# Designing a minibinder for a thioesterase family protein

How can a small protein hold a surface that mixes an exposed strand edge, greasy side chains and scattered charges? The edge offers backbone hydrogen bonds, the nonpolar groups invite cover, and any charge that gets buried needs a partner. This is the problem posed by a thioesterase family protein from the Terrabacteria group.

Target sequence: MDYNLKLGMKYISKKIVKEEDTAAKFGSGDIYVFSTPSMVGLMENAAMNAVQSELGEKYSTVGIHLDVKHLAATPMDMEVRAEAMLKEIDGKKLVFWIEVFDEKKKIGEGYHSRFIIDKEKFMNKINMK

Starting 67-residue minibinder: MKLRIVAYVDFDGGDELPAIYDIEADEPLSDAEIEEFIELIRQHPLSEFEEYGVTEEDVEIKEVEYV

Folding the sequences together gives this model.
């Protein structure tokens, strides 16, 4: 076993909401609030990074399930953060609890599952075609 | 209201990994927001596997519906 993951490993991903992160980017009028897809991307980033340093260069993770709620709107130019914590390890399946906050309130939450892959074995399968 | 998007990444060799997105928000996502999700889903495997030859053609969206 080339890695040692432990429950409670965590990471916080942060960003400032920019125009490209809002619903207005996609022609939804002048609604400049943090989009649900952008929040999901931040959540996945936090979960991936919570374990990646322990996995090293030999392993990575891929997302297989995300079950989340977007609870509140956040205006442009405000900071948002996703806080991911490893809650369950079931073989190569990892389950994270993730909470998302803006500067004033909790704006999202949910569970995200990722699967550990061996990069070399994974690439050998892809290249066999 | 919960939106479900089901995608599969087809890794040449017959292996597939499902990615299931279950999203709940106070209001239904607009068509534009759903398109953004689909774009993100297609690009997410690319960013993790681009150097290994996985392309957006390897990502198939199987389901987009409210449940």
């Amino acid at each position: 076993m080339d890695y040692n993951l432990k429950l409670g490993m965590k990471y916080i991903s942060k960003k400032i909401v920019k125009e490209e992160d809002t619903a207005a980017k996609f022609g939804s009028g002048d609604i400049y609030v943090f989009s649900t897809p952008s929040m999901v991307g931040l959540m996945e980033n936090a979960a991936m990074n919570a374990v990646q340093s322990e996995l090293g260069e030999k392993y990575s993770t891929v997302g297989i399930h995300l079950d989340v709620k977007h609870l509140a709107a956040t205006p442009m130019d405000m900071e948002v953060r996703a806080e991911a914590m490893l809650k369950e390890i079931d073989g190569k399946k990892l389950v994270f609890w993730i909470e998302v906050f803006d500067e004033k309130k909790k704006i999202g939450e949910g569970y995200h599952s990722r699967f550990i892959i061996d990069k070399e074995k994974f690439m050998n399968k892809i290249n066999m075609k | 209201m919960k939106l479900r998007i089901v995608a599969y990444v087809d890794f040449d060799g017959g292996d597939e990994l499902p990615a299931i997105y279950d999203i709940e928000a106070d209001e239904p996502l607009s068509d534009a927001e759903i398109e953004e999700f689909i774009e993100l889903i297609r690009q997410h495997p690319l960013s993790e596997f681009e150097e290994y030859g996985v392309t957006e053609e390897d990502v198939e969206i199987k389901e987009v519906e409210y449940v």

All structures and binding effects here are computed predictions, not measurements.

At the start, the binder's second strand pairs with target I64, L66, V68 and H70, while its helix runs from target F26 and P37 toward F122. Each trial makes replacements in the working design, the best binder so far.

## Trial 1: F37->I and E48->W

What do these two helix replacements do together? They are predicted to be neutral. Binder I37 still touches target P37 but lets go of T36 and V40. Binder W48 rests against target S60, giving up a salt bridge to R114. Neither is kept.

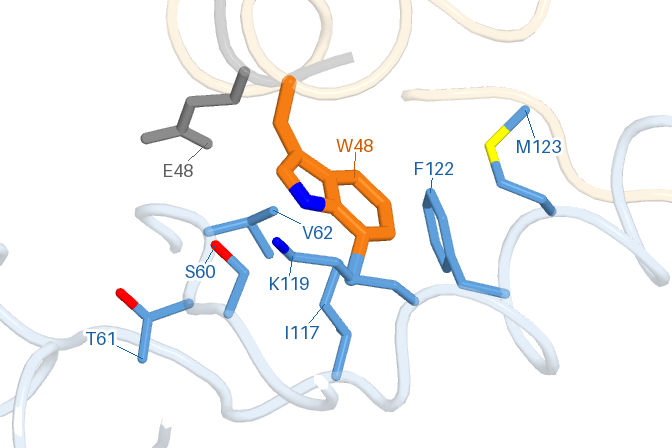
E48->W near target S60, V62 and I117, with the old side chain gray, the new one orange and target residues blue. Here and below, any dashes link polar atoms that lie close in one sampled model; the text goes by what most predictions agree on, which may be fewer bonds.

## Trial 2: A19->Q

How does glutamine fare in the second strand? It scores level with the working design. Alanine only grazes target G63 and I64, whereas glutamine hydrogen-bonds to the G63 backbone. The bond may merely replace one made with water, and alanine stays.

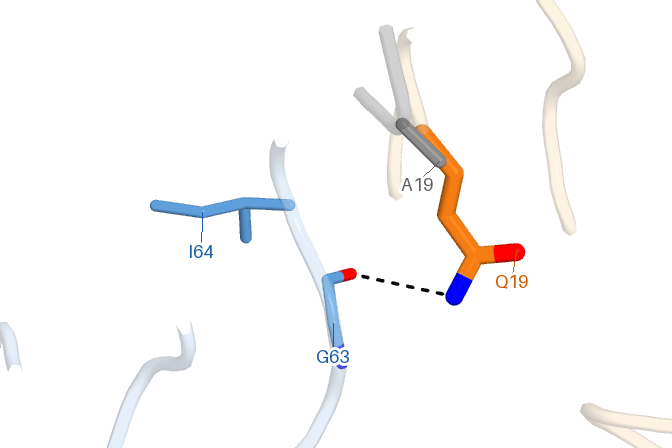
A19->Q beside target G63 and I64.

## Trial 3: F37->L

What happens with leucine at this helix position? The variant is a better predicted binder and becomes the working design. Leucine releases target T36 but keeps P37 and V40, and binder I23 now reaches target V40 and L66. Leucine plausibly fits this nonpolar patch better than a rigid ring, while holding the V40 contact that isoleucine lacks.

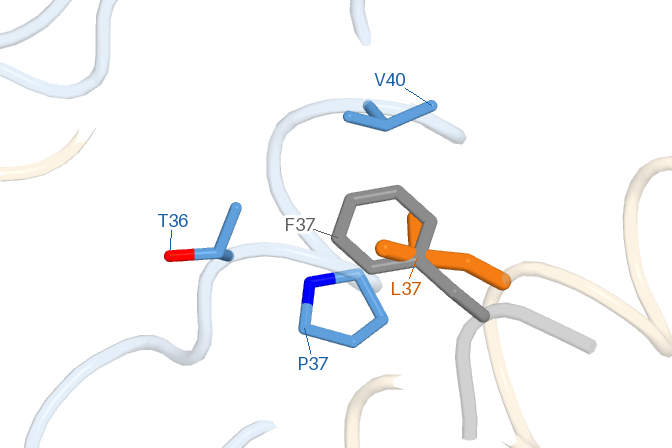
F37->L with target T36, P37 and V40.

## Trial 4: H44->D

What does an acid do midway along the helix? It is predicted to be beneficial and is carried forward. Histidine lies against target E44. Aspartate instead forms a salt bridge with target R114 and a hydrogen bond to the G63 backbone. These partners apparently outweigh repulsion from target E44, which remains close.

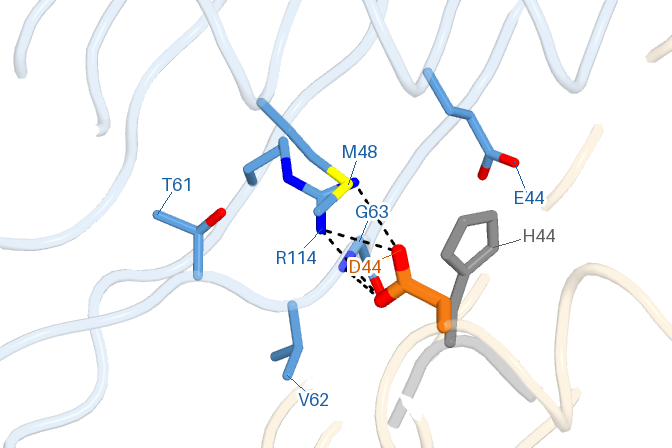
H44->D among target E44, G63 and R114.

## Trial 5: D10->T, A19->V and A32->R

How do these strand and helix replacements add up? Their predicted effect is neutral, so none is kept. Binder T10 brushes target F122, where aspartate has no lasting contact, and binder V19 settles against target I64. Binder R32 meets target F26, as alanine does. Elsewhere, binder L40 loses target P37, so gains and losses may cancel.

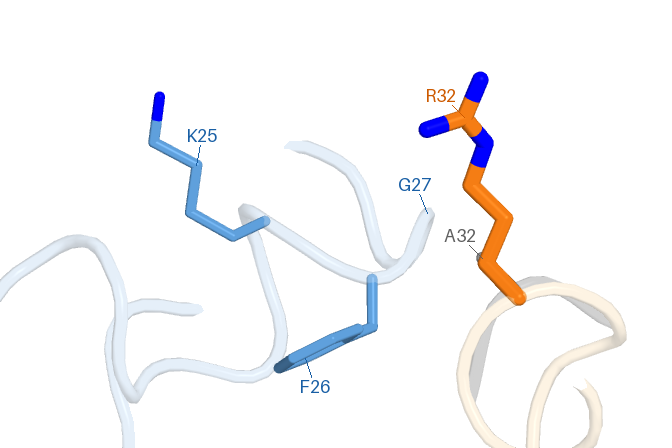
A32->R near target K25, F26 and G27.

## Trial 6: Y52->M

What follows from exchanging a loop ring for a flexible chain? Predicted binding is essentially unchanged, and tyrosine stays. Methionine covers the same target residues, K119, F122 and M123, suggesting that nonpolar bulk can serve here without a ring.

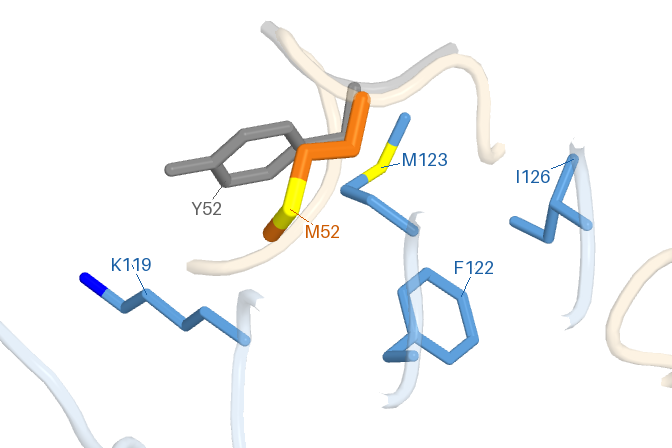
Y52->M with target K119, F122 and M123.

## Trial 7: L40->M and E48->Y

How does this helix pair compare? It scores below the working design and is dropped. Binder M40 keeps target P37 and V40 but loses G41. Binder Y48 reaches target M48 and S60 but forfeits glutamate's hydrogen bond to S60. Neighboring binder F49 loses target S60 and V62, perhaps through crowding, though either replacement could be responsible.

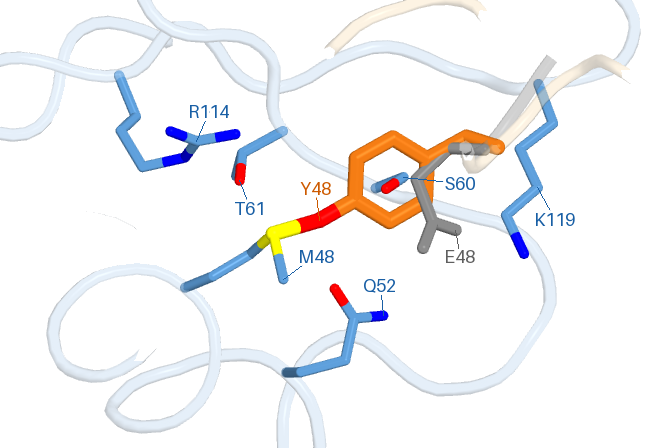
E48->Y near target M48, S60 and R114.

## Trial 8: Y21->R and E65->K

What do two basic residues in the strands do? The variant is predicted to bind more tightly, and both enter the working design. Binder R21 turns tyrosine's hydrogen bond with target E44 into a salt bridge and still lies against L66. Binder position 65 has no lasting target contact before or after. Both add positive charge to an acidic binder, and the trial cannot divide the credit.

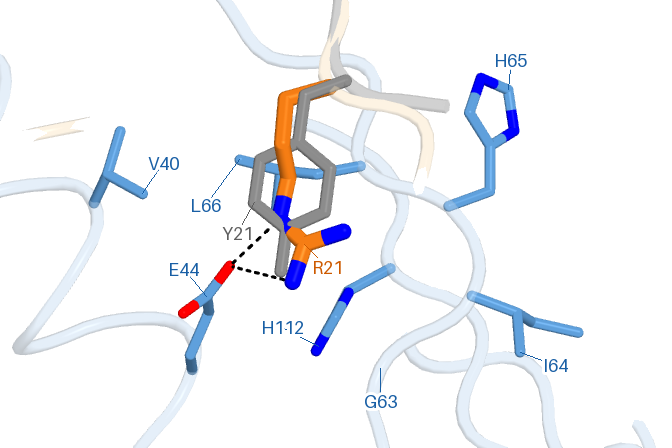
Y21->R with target E44 and L66.

## Trial 9: A32->E

What does glutamate do near the start of the helix? It is predicted to be neutral, so alanine remains. Glutamate keeps the contact with target F26 and adds G27, but gains no charged partner. This position seems tolerant of longer side chains.

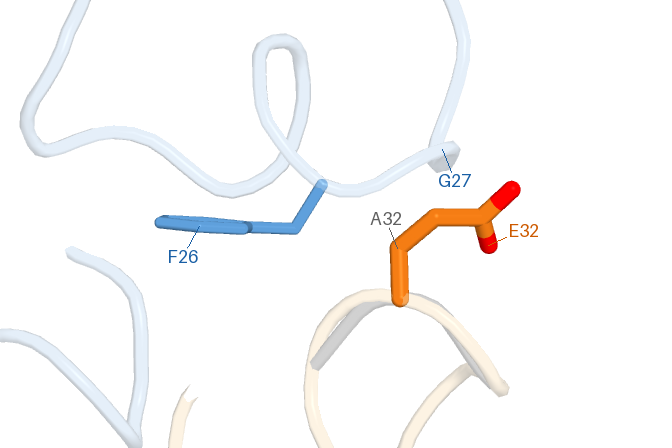
A32->E beside target F26 and G27.

## Trial 10: D12->E and E33->K

How do a longer loop acid and a helix charge reversal fare? The variant is predicted to bind far more weakly and is discarded. Binder E12 touches target K121 without aspartate's salt bridge. Binder K33 keeps target P37 but leaves F26 for A23 and the T22 backbone. Binder S30 and A32 also lose target F26, so the helix may be unseated, although neither replacement is tested alone.

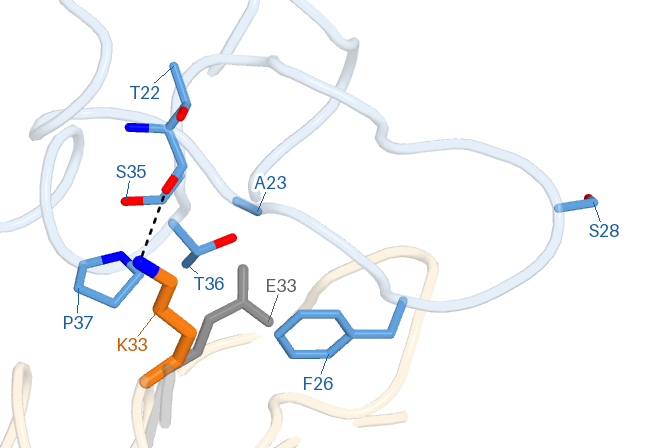
E33->K among target T22, A23, F26 and P37.

## Trial 11: D26->E

Does lengthening this loop acid matter? The variant scores about the same and is not kept. Both side chains only skim target H70 and L71, so the extra carbon probably has little to act on.

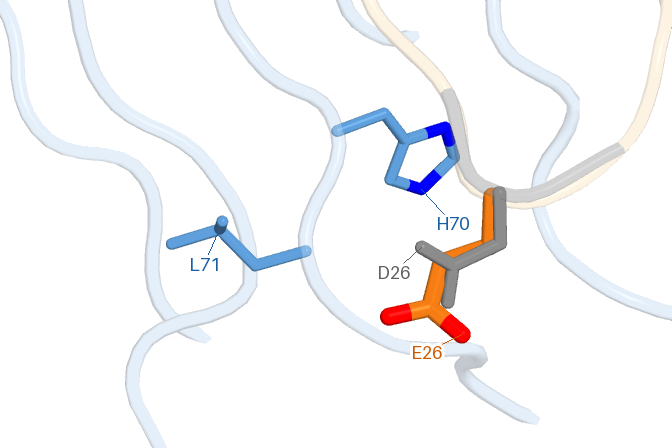
D26->E near target H70 and L71.

## Trial 12: F11->D, R21->Q and F49->G

What is the effect of these three replacements? They are predicted to be deleterious and are dropped. Binder D11 and G49 give up the phenylalanines' close contacts with target V62, I117 and F122. Binder Q21 keeps target L66 but loses the E44 salt bridge. Uncovering the nonpolar patch is a plausible cause, though the effects are not separated.

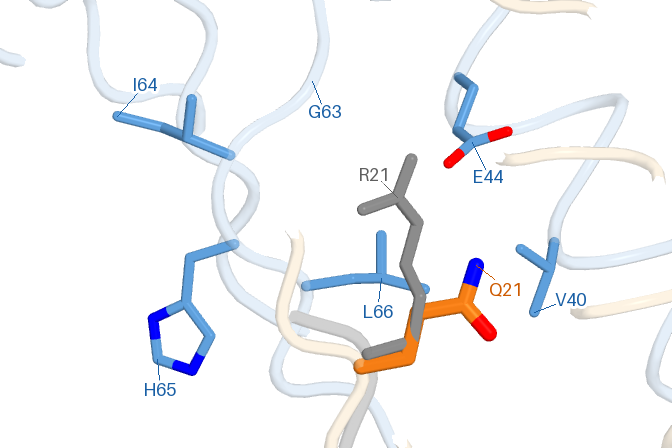
R21->Q with target E44 and L66.

## Trial 13: A19->V

How does this strand replacement behave on its own? It gives a poorer predicted binder, so alanine stays. Valine presses against target I64, which alanine hardly reaches, while binder D22 loses its hydrogen bond to target H65. The contacts do not clearly explain the result, since valine is tolerated in trial 5, with different companions and an earlier working design.

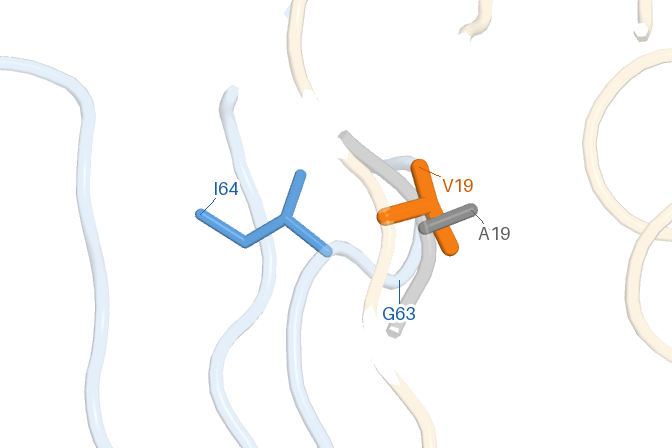
A19->V beside target G63 and I64.

## Trial 14: F11->I

What happens with a branched side chain in the first strand? The replacement is predicted to be neutral, and phenylalanine remains. Isoleucine preserves the contacts with target V62, I117 and F122, implying that nonpolar cover matters more than aromaticity.

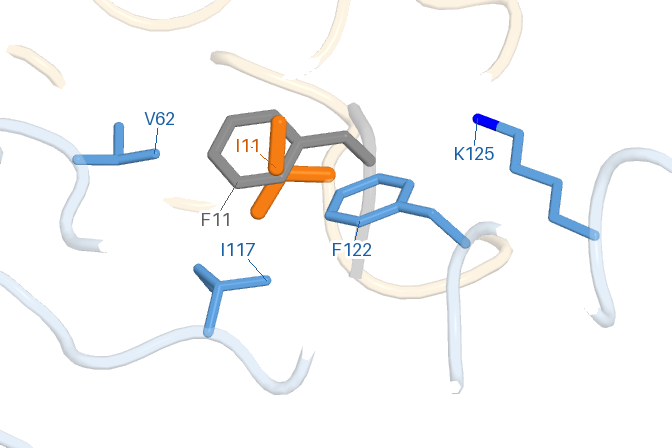
F11->I with target V62, I117 and F122.

## Trial 15: G13->N, E48->V and Y52->F

How do these loop and helix replacements combine? The variant scores above the working design and takes its place. Binder N13 hydrogen-bonds to the backbone of target K125, which glycine only grazes. Binder V48 trades polar bonds with target S60 and K119 for snug contact with S60, V62 and I117. Binder F52 adds target I126 to tyrosine's contacts. Broader nonpolar cover may help, but the credit belongs to the set.

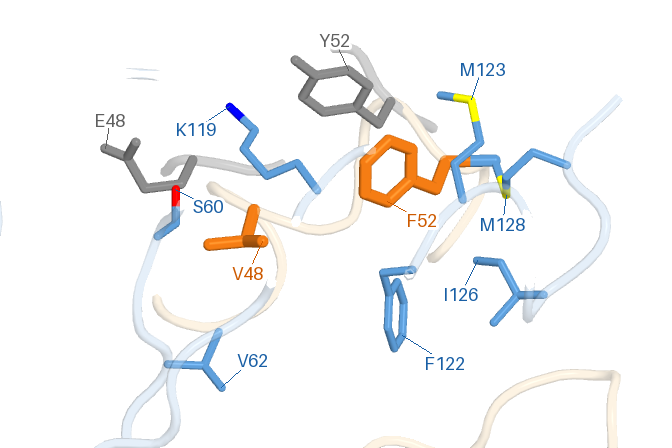
Y52->F and E48->V near target S60, V62, F122 and I126.

## Trial 16: I20->L, L40->F and E51->D

What do these strand, helix and loop replacements yield? The variant scores far below the working design and is discarded. No reliable binding arrangement is predicted, so its contacts are unknown. Beforehand, binder I20 pairs with the backbone of target I64 and L66, binder L40 lies against target V40 and G41, and binder E51 scarcely meets target K119. Weaker strand preference at 20 or excess bulk at 40 could be responsible.

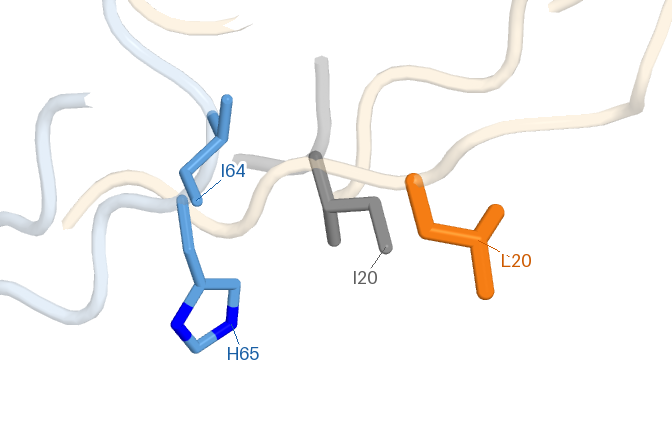
I20->L near target I64 and H65, with the variant overlaid on the earlier design's pose.

## Trial 17: R21->L and E36->D

How do a strand leucine and a shorter helix acid compare? They are predicted to be neutral, and neither is kept. Binder L21 retains target L66 without the E44 salt bridge, while binder D36 keeps target P37 but loses F26. The salt bridge therefore appears dispensable in this setting.

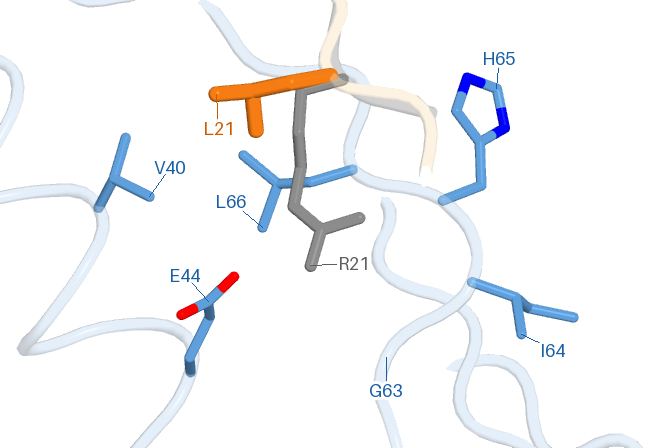
R21->L with target E44 and L66.

## The resulting design

The best design, from trial 15, carries G13->N, Y21->R, F37->L, H44->D, E48->V, Y52->F and E65->K. It is predicted to bind far more tightly than the start, with a confidently modelled interface.

Its sequence: MKLRIVAYVDFDNGDELPAIRDIEADEPLSDAEIEELIELIRQDPLSVFEEFGVTEEDVEIKEVKYV

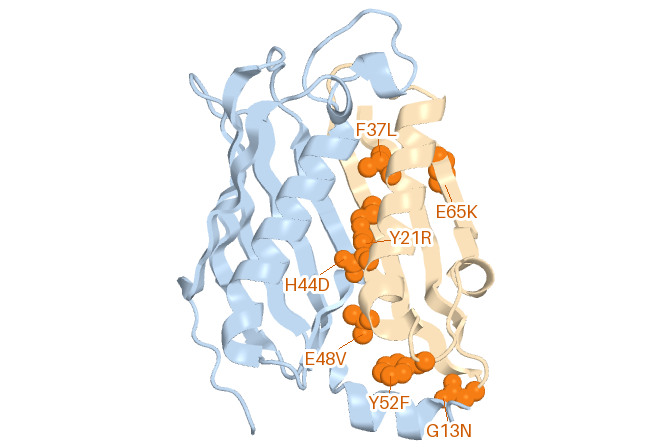
The whole final complex, with the target pale blue, the binder pale orange and side chains that differ from the start as orange spheres.

## What this target wants

The predictions favor a strand in which binder I20, D22 and E24 pair with the target backbone from I64 to H70. Beside it, they favor leucines at binder 37 and 40 over target P37, V40 and G41, and aspartate at binder 44 facing target R114 and G63. Arginine at binder 21 complements target E44, though leucine appears tolerated.

The target patch of V62, I117, F122, M123 and I126 is best served in these models by nonpolar side chains at binder 11, 48, 49 and 52. Rings seem optional at 11 and 52, and compact valine suits 48.

The predictions argue against valine alone at binder 19. With less certainty, because the replacements come in groups, they also discourage stripping the nonpolar side chains from binder 11 and 49, reversing the charge at 33, or altering I20 and L40.